# Swapping side chains on a minibinder for a Bacillota helix-turn-helix protein

The target is a helix-turn-helix conjugative transposon-like domain-containing protein from Bacillota, or possibly one domain of it. Its binding site combines a largely hydrophobic helical surface with a loop carrying both greasy and positively charged side chains.

Target sequence: MRNRKNQNELFSQNVRKSIFGSKQKLKTKTILLAVSGDTEALMEVVDTYKPYIEKLSMRVVMDENGHCREMVDETVKRSLEVGLIAAIMKFHPYI

The starting binder, 83 residues long: DVELAILMFLIVFRLLVYKIEISGKKDNPEIEQKLFQLVMDFIAEVAAKKGKLTEEELEEMFEEYVEMMEEIVEEYEEEEEEQ

The predicted pose of the binder on its target:
Amino acid sequence: MRNRKNQNELFSQNVRKSIFGSKQKLKTKTILLAVSGDTEALMEVVDTYKPYIEKLSMRVVMDENGHCREMVDETVKRSLEVGLIAAIMKFHPYI
Amino acid sequence: DVELAILMFLIVFRLLVYKIEISGKKDNPEIEQKLFQLVMDFIAEVAAKKGKLTEEELEEMFEEYVEMMEEIVEEYEEEEEEQ
Repeated sequence: MRNRKNQNELFSQNVRKSIFGSKQKLKTKTILLAVSGDTEALMEVVDTYKPYIEKLSMRVVMDENGHCREMVDETVKRSLEVGLIAAIMKFHPYI
Repeated sequence: DVELAILMFLIVFRLLVYKIEISGKKDNPEIEQKLFQLVMDFIAEVAAKKGKLTEEELEEMFEEYVEMMEEIVEEYEEEEEEQ
């Protein structure tokens, strides 16, 4: 039971690395443009976070053989994508 | 880039707060406050170490703080399922 968490941890590390890692092309300028409502920049931010959103949308299901299987909940995924866009548009907490 | 890391971390924070909102049935300001405290801790540590962090070290710090936020959310979601 405890060792299953280590394998999920490796997957989680890879997803977190894809958000911020050295392979990432997202730039501060792109985020600021997205916050300002630039559609292309907004799509780029969404694409950057899509693997992470999919991770957050997954449910763990155990099959008859006792093997854990991850399945994406498409309703949750869509809600998180919309929520990401809403969060970016509210990012102007600046006075 | 410190500014980029802070902005990306804030996006993760907002996303996790939203995940709680869509999965939870009740507002729980304690959970949001715990997540916000981690945001403040991340910003403070990054600011304190500005100029001393390699990009790899900043990435590791980002991942560690994100993991801490995820653990808080997972604990909250597990408690809600128990009810």

All structures and binding outcomes here are computed rather than measured, so they may be mistaken. The binder meets the target through its first and third helices. A script picks the swaps, always in the binder, and each mutant is compared with the current lead, the best design so far.

## p.Asp1Met, p.Met8Tyr and p.Phe62Tyr

Asp1 hydrogen-bonds to target Thr28, while Met8 and Phe62 rest against target Ile19 and Phe20. Does this mutant outperform the starting design?

No, it is predicted to do far worse, with no reliable pose. The larger tyrosines may crowd the target loop.

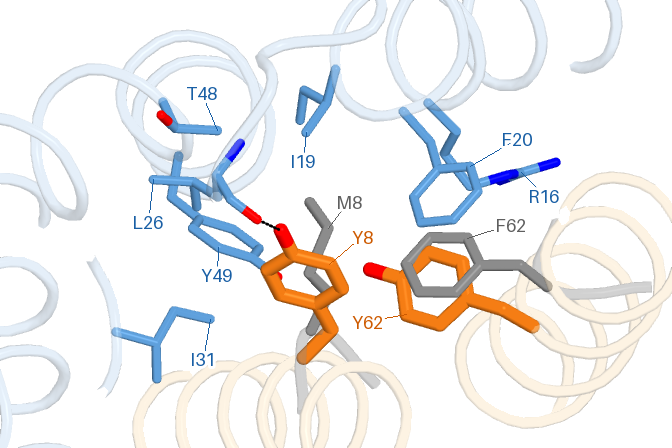
p.Met8Tyr and p.Phe62Tyr near target Ile19 and Phe20, with old side chains gray, new ones orange and target residues blue. Here and below, any dashes link polar atoms that lie close in one sampled model; some don't hold up in repeat predictions, and the text doesn't count them.

## p.Asp1Ser and p.Leu7Asn

Asp1 bonds to target Thr28, and Leu7 touches target Ile31 and Phe91. What do these swaps mean for binding?

Predicted binding weakens, and the binder's placement is uncertain. Polar asparagine may suit those hydrophobic neighbors poorly.

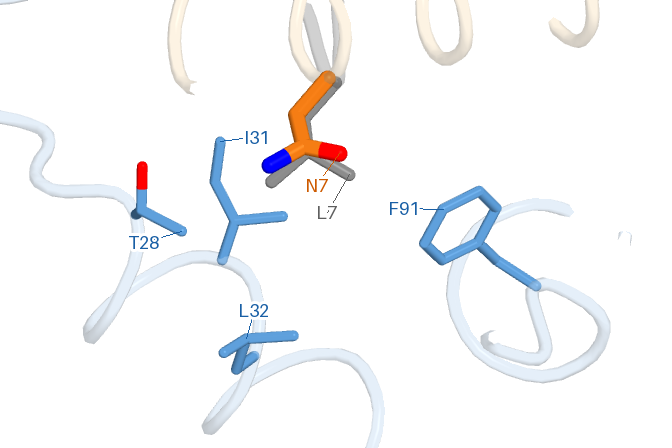
p.Leu7Asn near target Ile31 and Phe91.

## p.Leu4Asn and p.Met8Asn

Leu4 lies against target Leu26 and Lys27, and Met8 against target Ile19 and Phe20. True or false: two asparagines loosen the grip?

False: modelled binding is roughly equal, and the lead stays. Asn4 hydrogen-bonds to target Leu26 and Thr28, and Asn8 to target Tyr49, perhaps offsetting lost packing.

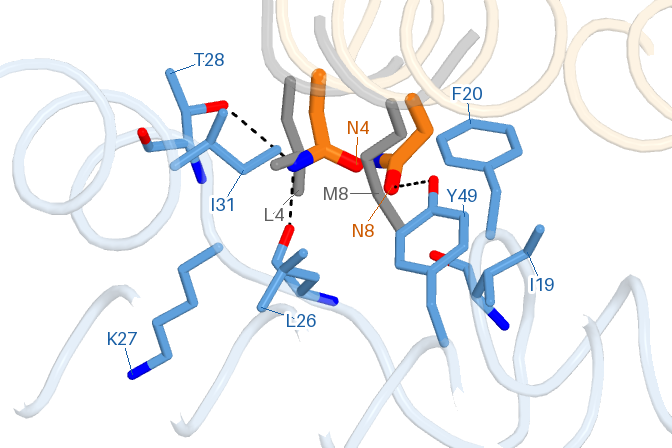
p.Leu4Asn and p.Met8Asn near target Leu26, Thr28 and Tyr49.

## p.Asp1Ser, p.Leu7Asn and p.Met8Gln

The original residues reach target Thr28, Ile31 and Ile19, respectively. Would this mutant hold on more firmly?

No, less firmly, by prediction. Ser1 loses the bond to target Thr28, while Gln8 adds bonds to target Ile19 and Tyr49. Asn7 bonds to target Tyr94's backbone but leaves target Ile31, possibly a poor trade.

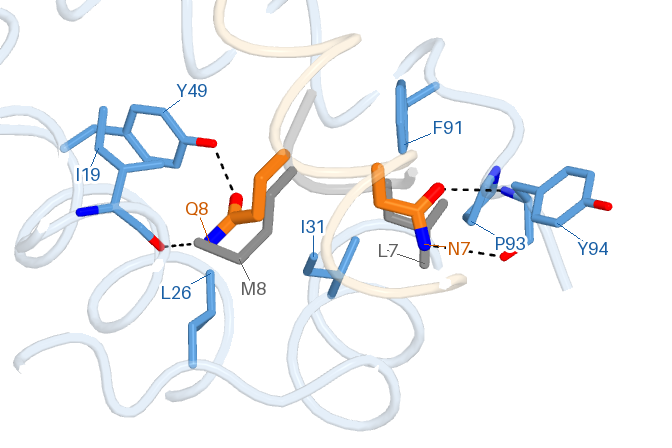
p.Leu7Asn and p.Met8Gln near target Ile19, Tyr49 and Tyr94.

## p.Leu7Asn, p.Met8Gln and p.Glu80Ala

Leu7 and Met8 cover hydrophobic target residues, including Ile31 and Phe20, while Glu80 has no lasting contact. Do these swaps hurt?

Yes, computed binding suffers, and no clear pose emerges. Three weaker mutants now share p.Leu7Asn, making it a suspect, though it never appears alone.

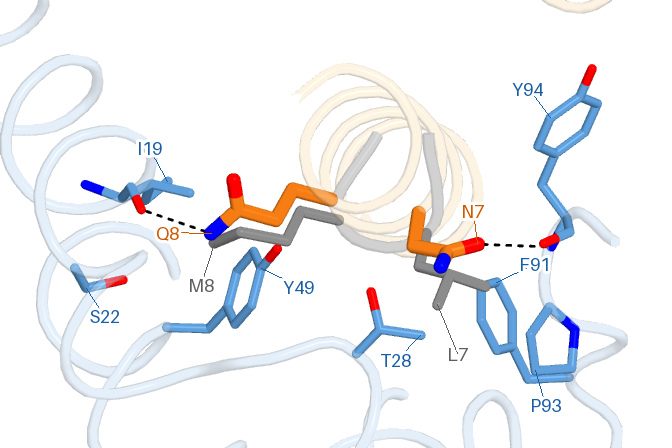
p.Leu7Asn and p.Met8Gln near target Tyr49 and Phe91.

## p.Leu15Asn, p.Ile22Phe and p.Phe62Ile

Leu15 nestles against target Ile53 and Leu84, Ile22 against target Leu80, and Phe62 against target Ile19 and Phe20. Suppose all three change: what happens?

Binding is expected to weaken greatly, with no dependable pose. Making one hydrophobic contact polar while reshaping two others probably spoils the fit.

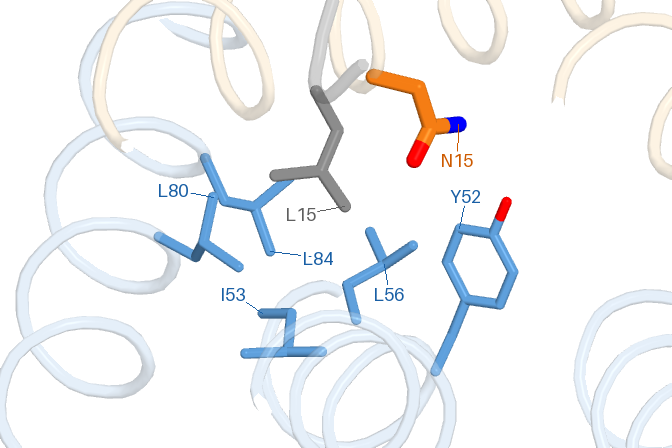
p.Leu15Asn, overlaid on the lead's pose, near target Ile53 and Leu84.

## p.Leu4Phe and p.Glu63Phe

Leu4 touches target Leu26 and Lys27, and Glu63 touches target Arg16 and Lys17. Do two phenylalanines beat the current lead?

No, predicted performance is on par, so neither is kept. Both rings reach target Phe20, and Phe4 also meets target Gln24 and Ile31, but broader contact brings no evident benefit.

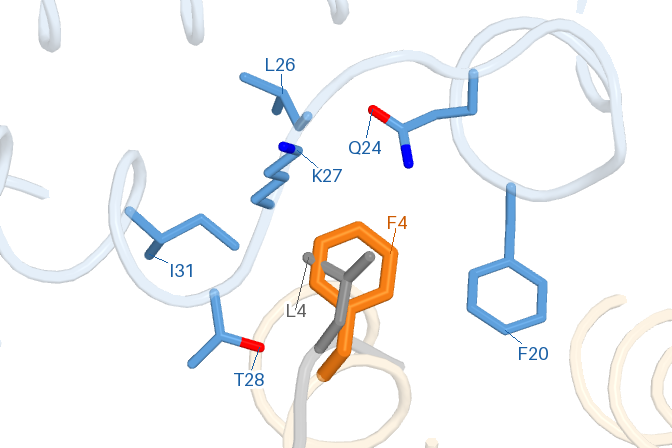
p.Leu4Phe near target Phe20, Leu26 and Ile31.

## p.Glu3Ser and p.Glu70Gln

Glu3 leans on target Thr28. Glu70 forms salt bridges with target Arg16 and Lys55 and a hydrogen bond with target Tyr52. What follows from removing both charges?

Modelled binding becomes much weaker, leaving the pose unresolved. Neutral glutamine cannot form salt bridges, a plausible cause.

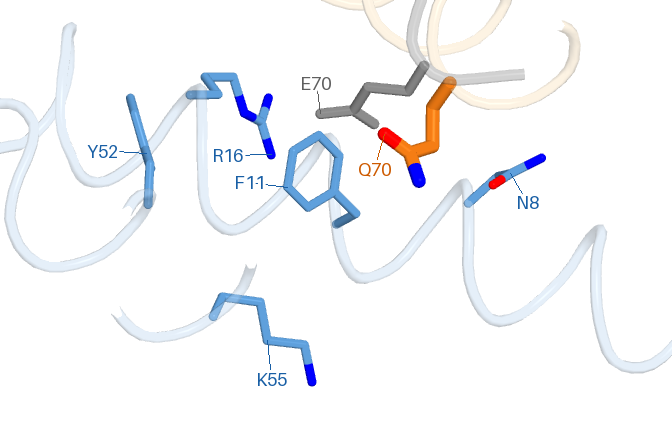
p.Glu70Gln near target Arg16, Tyr52 and Lys55.

## p.Glu3Val, p.Ala5Trp and p.Leu58Trp

Glu3 contacts target Thr28, while Ala5 and Leu58 contact target Phe20. True or false: this mutant binds less tightly?

False: it is predicted to bind more tightly and becomes the current lead. Val3 stays on target Thr28, Trp5 only grazes target Gln24, and Trp58 has no stable partner. The benefit may be indirect, as binder Leu7, Glu63 and Val66 gain contacts with target Leu32, Ser18 and Ile19, respectively.

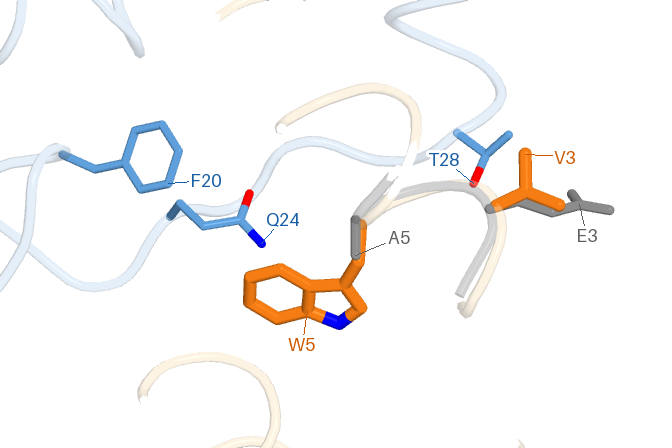
p.Glu3Val and p.Ala5Trp near target Phe20, Gln24 and Thr28.

## p.Val3Arg and p.Tyr18Lys

Val3 sits against target Thr28, and Tyr18 against target Gly83. Would two positive side chains hold more firmly?

Yes, the computed grip is firmer, and both carry forward. Each keeps its predecessor's contact, and Lys18 adds target Leu80. Lysine's flexible carbon chain may fit this surface better, though Arg3 could also contribute.

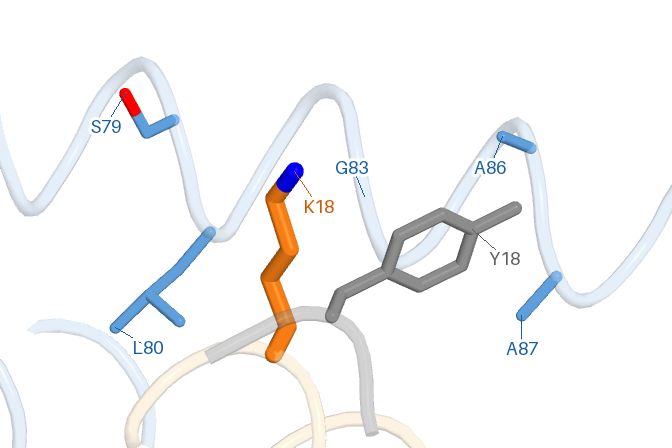
p.Tyr18Lys near target Leu80 and Gly83.

## p.Leu4Gln, p.Glu74Ser and p.Glu75Leu

Leu4 lies along target Leu26, Lys27 and Thr28, while neither glutamate consistently touches the target. Is binding harmed?

Yes, predicted binding suffers badly. The binder shifts, and Gln4 retains only a backbone hydrogen bond to target Thr28. Lost packing may matter, but asparagine is tolerated here in an earlier mutant, so the glutamate swaps may share responsibility.

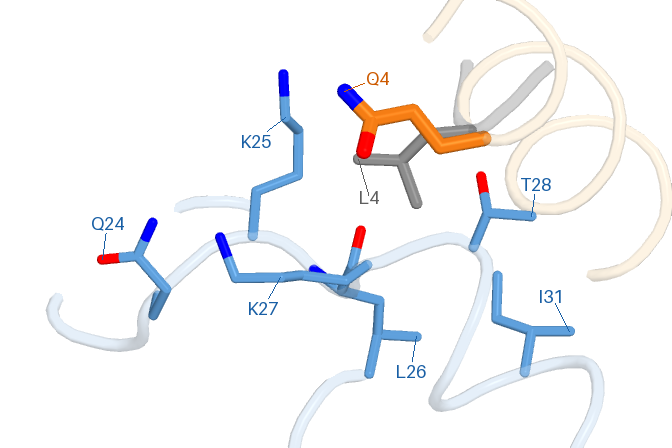
p.Leu4Gln near target Leu26, Lys27 and Thr28.

## p.Leu15Asp and p.Glu75Ser

Leu15 now sits among target Tyr52, Ile53 and Leu80, while Glu75 has no regular partner. What would these swaps do?

They would probably weaken binding sharply, according to the prediction, which finds no convincing pose. Burying aspartate's charge among hydrophobic residues is the likely cost.

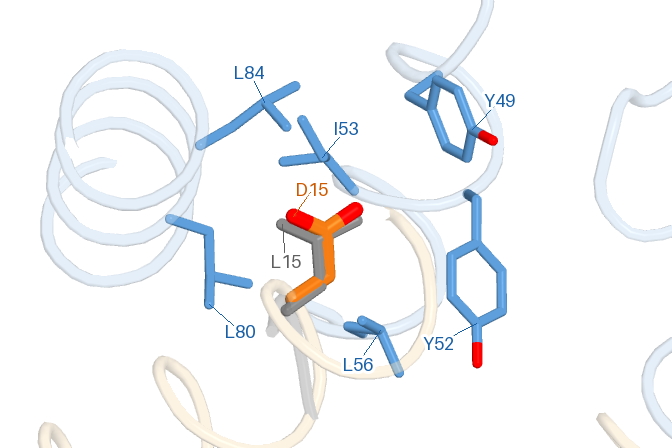
p.Leu15Asp, overlaid on the lead's pose, near target Tyr52, Ile53 and Leu80.

## p.Met8Ala and p.Phe62Met

Met8 touches target Phe20 and Gln24, and Phe62 covers target Ile19 and Phe20. Does this mutant outperform the current lead?

No, its modelled binding falls far short. Ala8 merely brushes the target, Met62 misses target Ile19, and the pose moves. Together, these side chains may support the target loop too little.

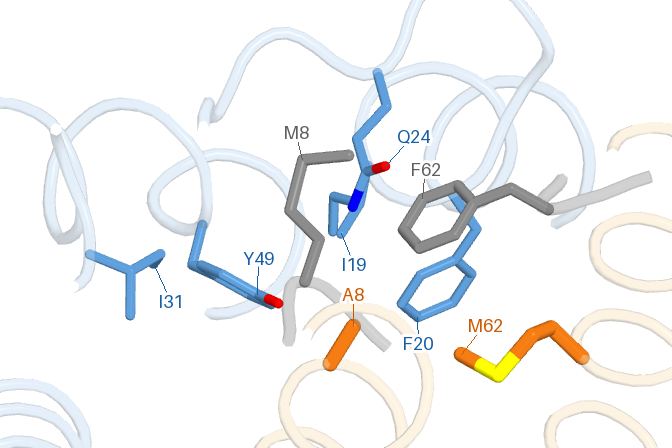
p.Met8Ala and p.Phe62Met near target Ile19, Phe20 and Gln24.

## p.Glu63Asp and p.Glu70Arg

Glu63 hydrogen-bonds to target Ile19's backbone, while Glu70 pairs with target Tyr52 and Lys55. How does binding respond?

It is predicted to become far weaker, without a trustworthy pose. Arg70 probably repels target Lys55, and the shorter Asp63 may not reach its partner.

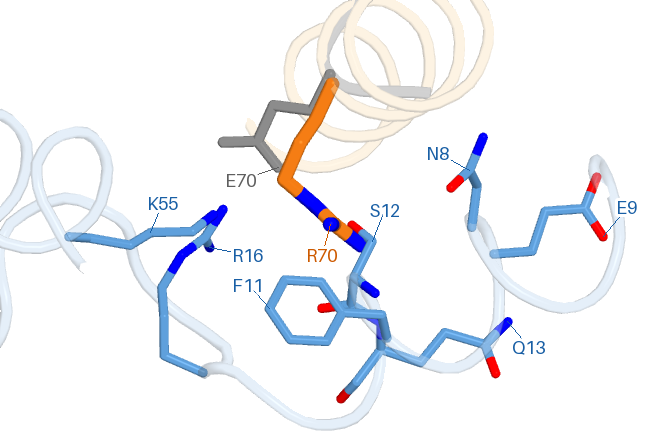
p.Glu70Arg, overlaid on the lead's pose, near target Arg16 and Lys55.

## p.Met40Gln and p.Glu74Ala

Neither Met40, on the second helix, nor Glu74, on the third, keeps contact with the target. True or false: this mutant binds less tightly?

False: computed binding tightens, and both swaps join the lead. Binder Ile11 gains contact with target Leu84, but neither new residue engages the target, so the contacts leave the gain largely unexplained.

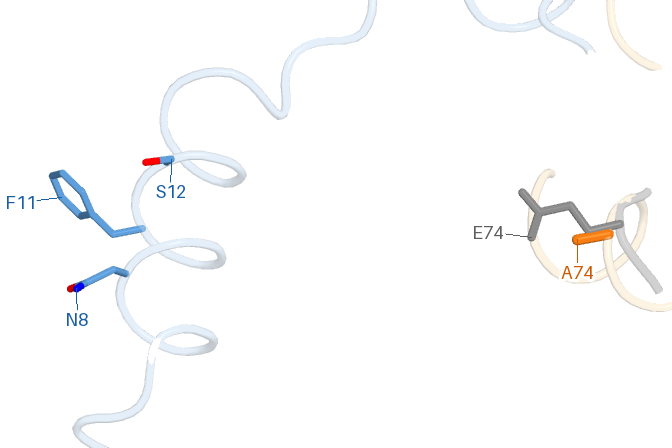
p.Glu74Ala with target Asn8, Phe11 and Ser12.

## p.Ile6Val, p.Lys19Leu and p.Phe62Met

Ile6 skims target Tyr94, Lys19 rests on target Leu56, and Phe62 spans target Ile19 and Phe20. Would this trio hold more firmly?

No, the predicted hold is far looser. Val6 loses touch, Leu19 keeps target Leu56, and Met62 again misses target Ile19, to which binder Glu63 also stops bonding. The repeat suggests that the ring at position 62 matters.

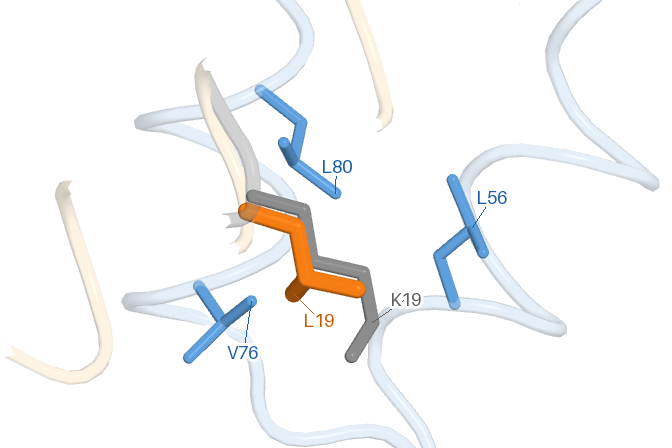
p.Lys19Leu near target Leu56, Val76 and Leu80.

## p.Asp1Ser, p.Ile11Asn and p.Glu80Val

Asp1 bonds to target Thr28, Ile11 touches target Tyr49 and Leu84, and Glu80 has no steady partner. Do these swaps hurt binding?

No, they are predicted to help, and all are kept. Asn11 retains both neighbors, Ser1 hardly reaches target Thr28, and Val80 remains unengaged. These contacts offer no clear explanation.

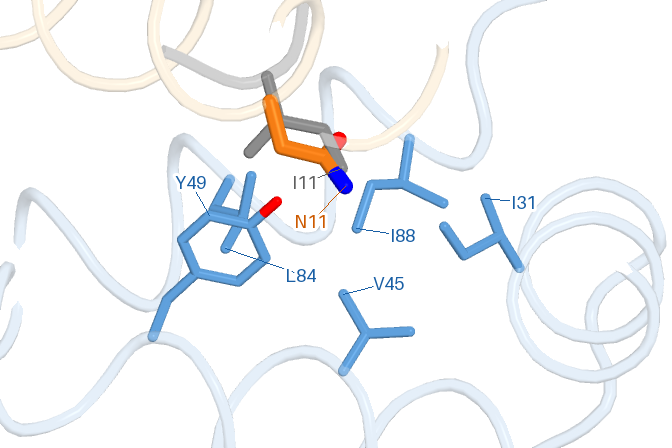
p.Ile11Asn near target Tyr49 and Leu84.

## What this target wants from a binder

That last mutant is the best overall, with predicted binding far better than the start. It carries p.Asp1Ser, p.Glu3Arg, p.Ala5Trp, p.Ile11Asn, p.Tyr18Lys, p.Met40Gln, p.Leu58Trp, p.Glu74Ala and p.Glu80Val.

Final sequence: SVRLWILMFLNVFRLLVKKIEISGKKDNPEIEQKLFQLVQDFIAEVAAKKGKLTEEEWEEMFEEYVEMMEEIVAEYEEEVEEQ

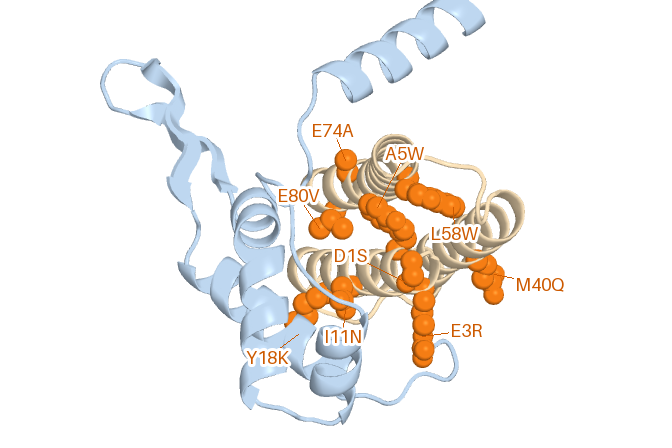
The final complex, with the target pale blue, the binder pale orange and side chains that differ from the start as orange spheres.

Every mutant combines swaps, so preferences at single positions are inferences. On the binder's first helix, the predictions favor hydrophobic Leu7 against target Ile31, and Leu15 among target Tyr49, Tyr52, Ile53, Leu80 and Leu84. On the third, they favor aromatic Phe62 across target Ile19 and Phe20, and negative Glu70 beside target Tyr52 and Lys55.

Other binder positions allow more freedom. Asparagine is tolerated at 4 and 8 together, while Arg3, Asn11 and Lys18 appear in improved designs. The predictions argue against polar side chains at 7 and 15, replacing Phe62, and neutralizing or reversing the charge at 70.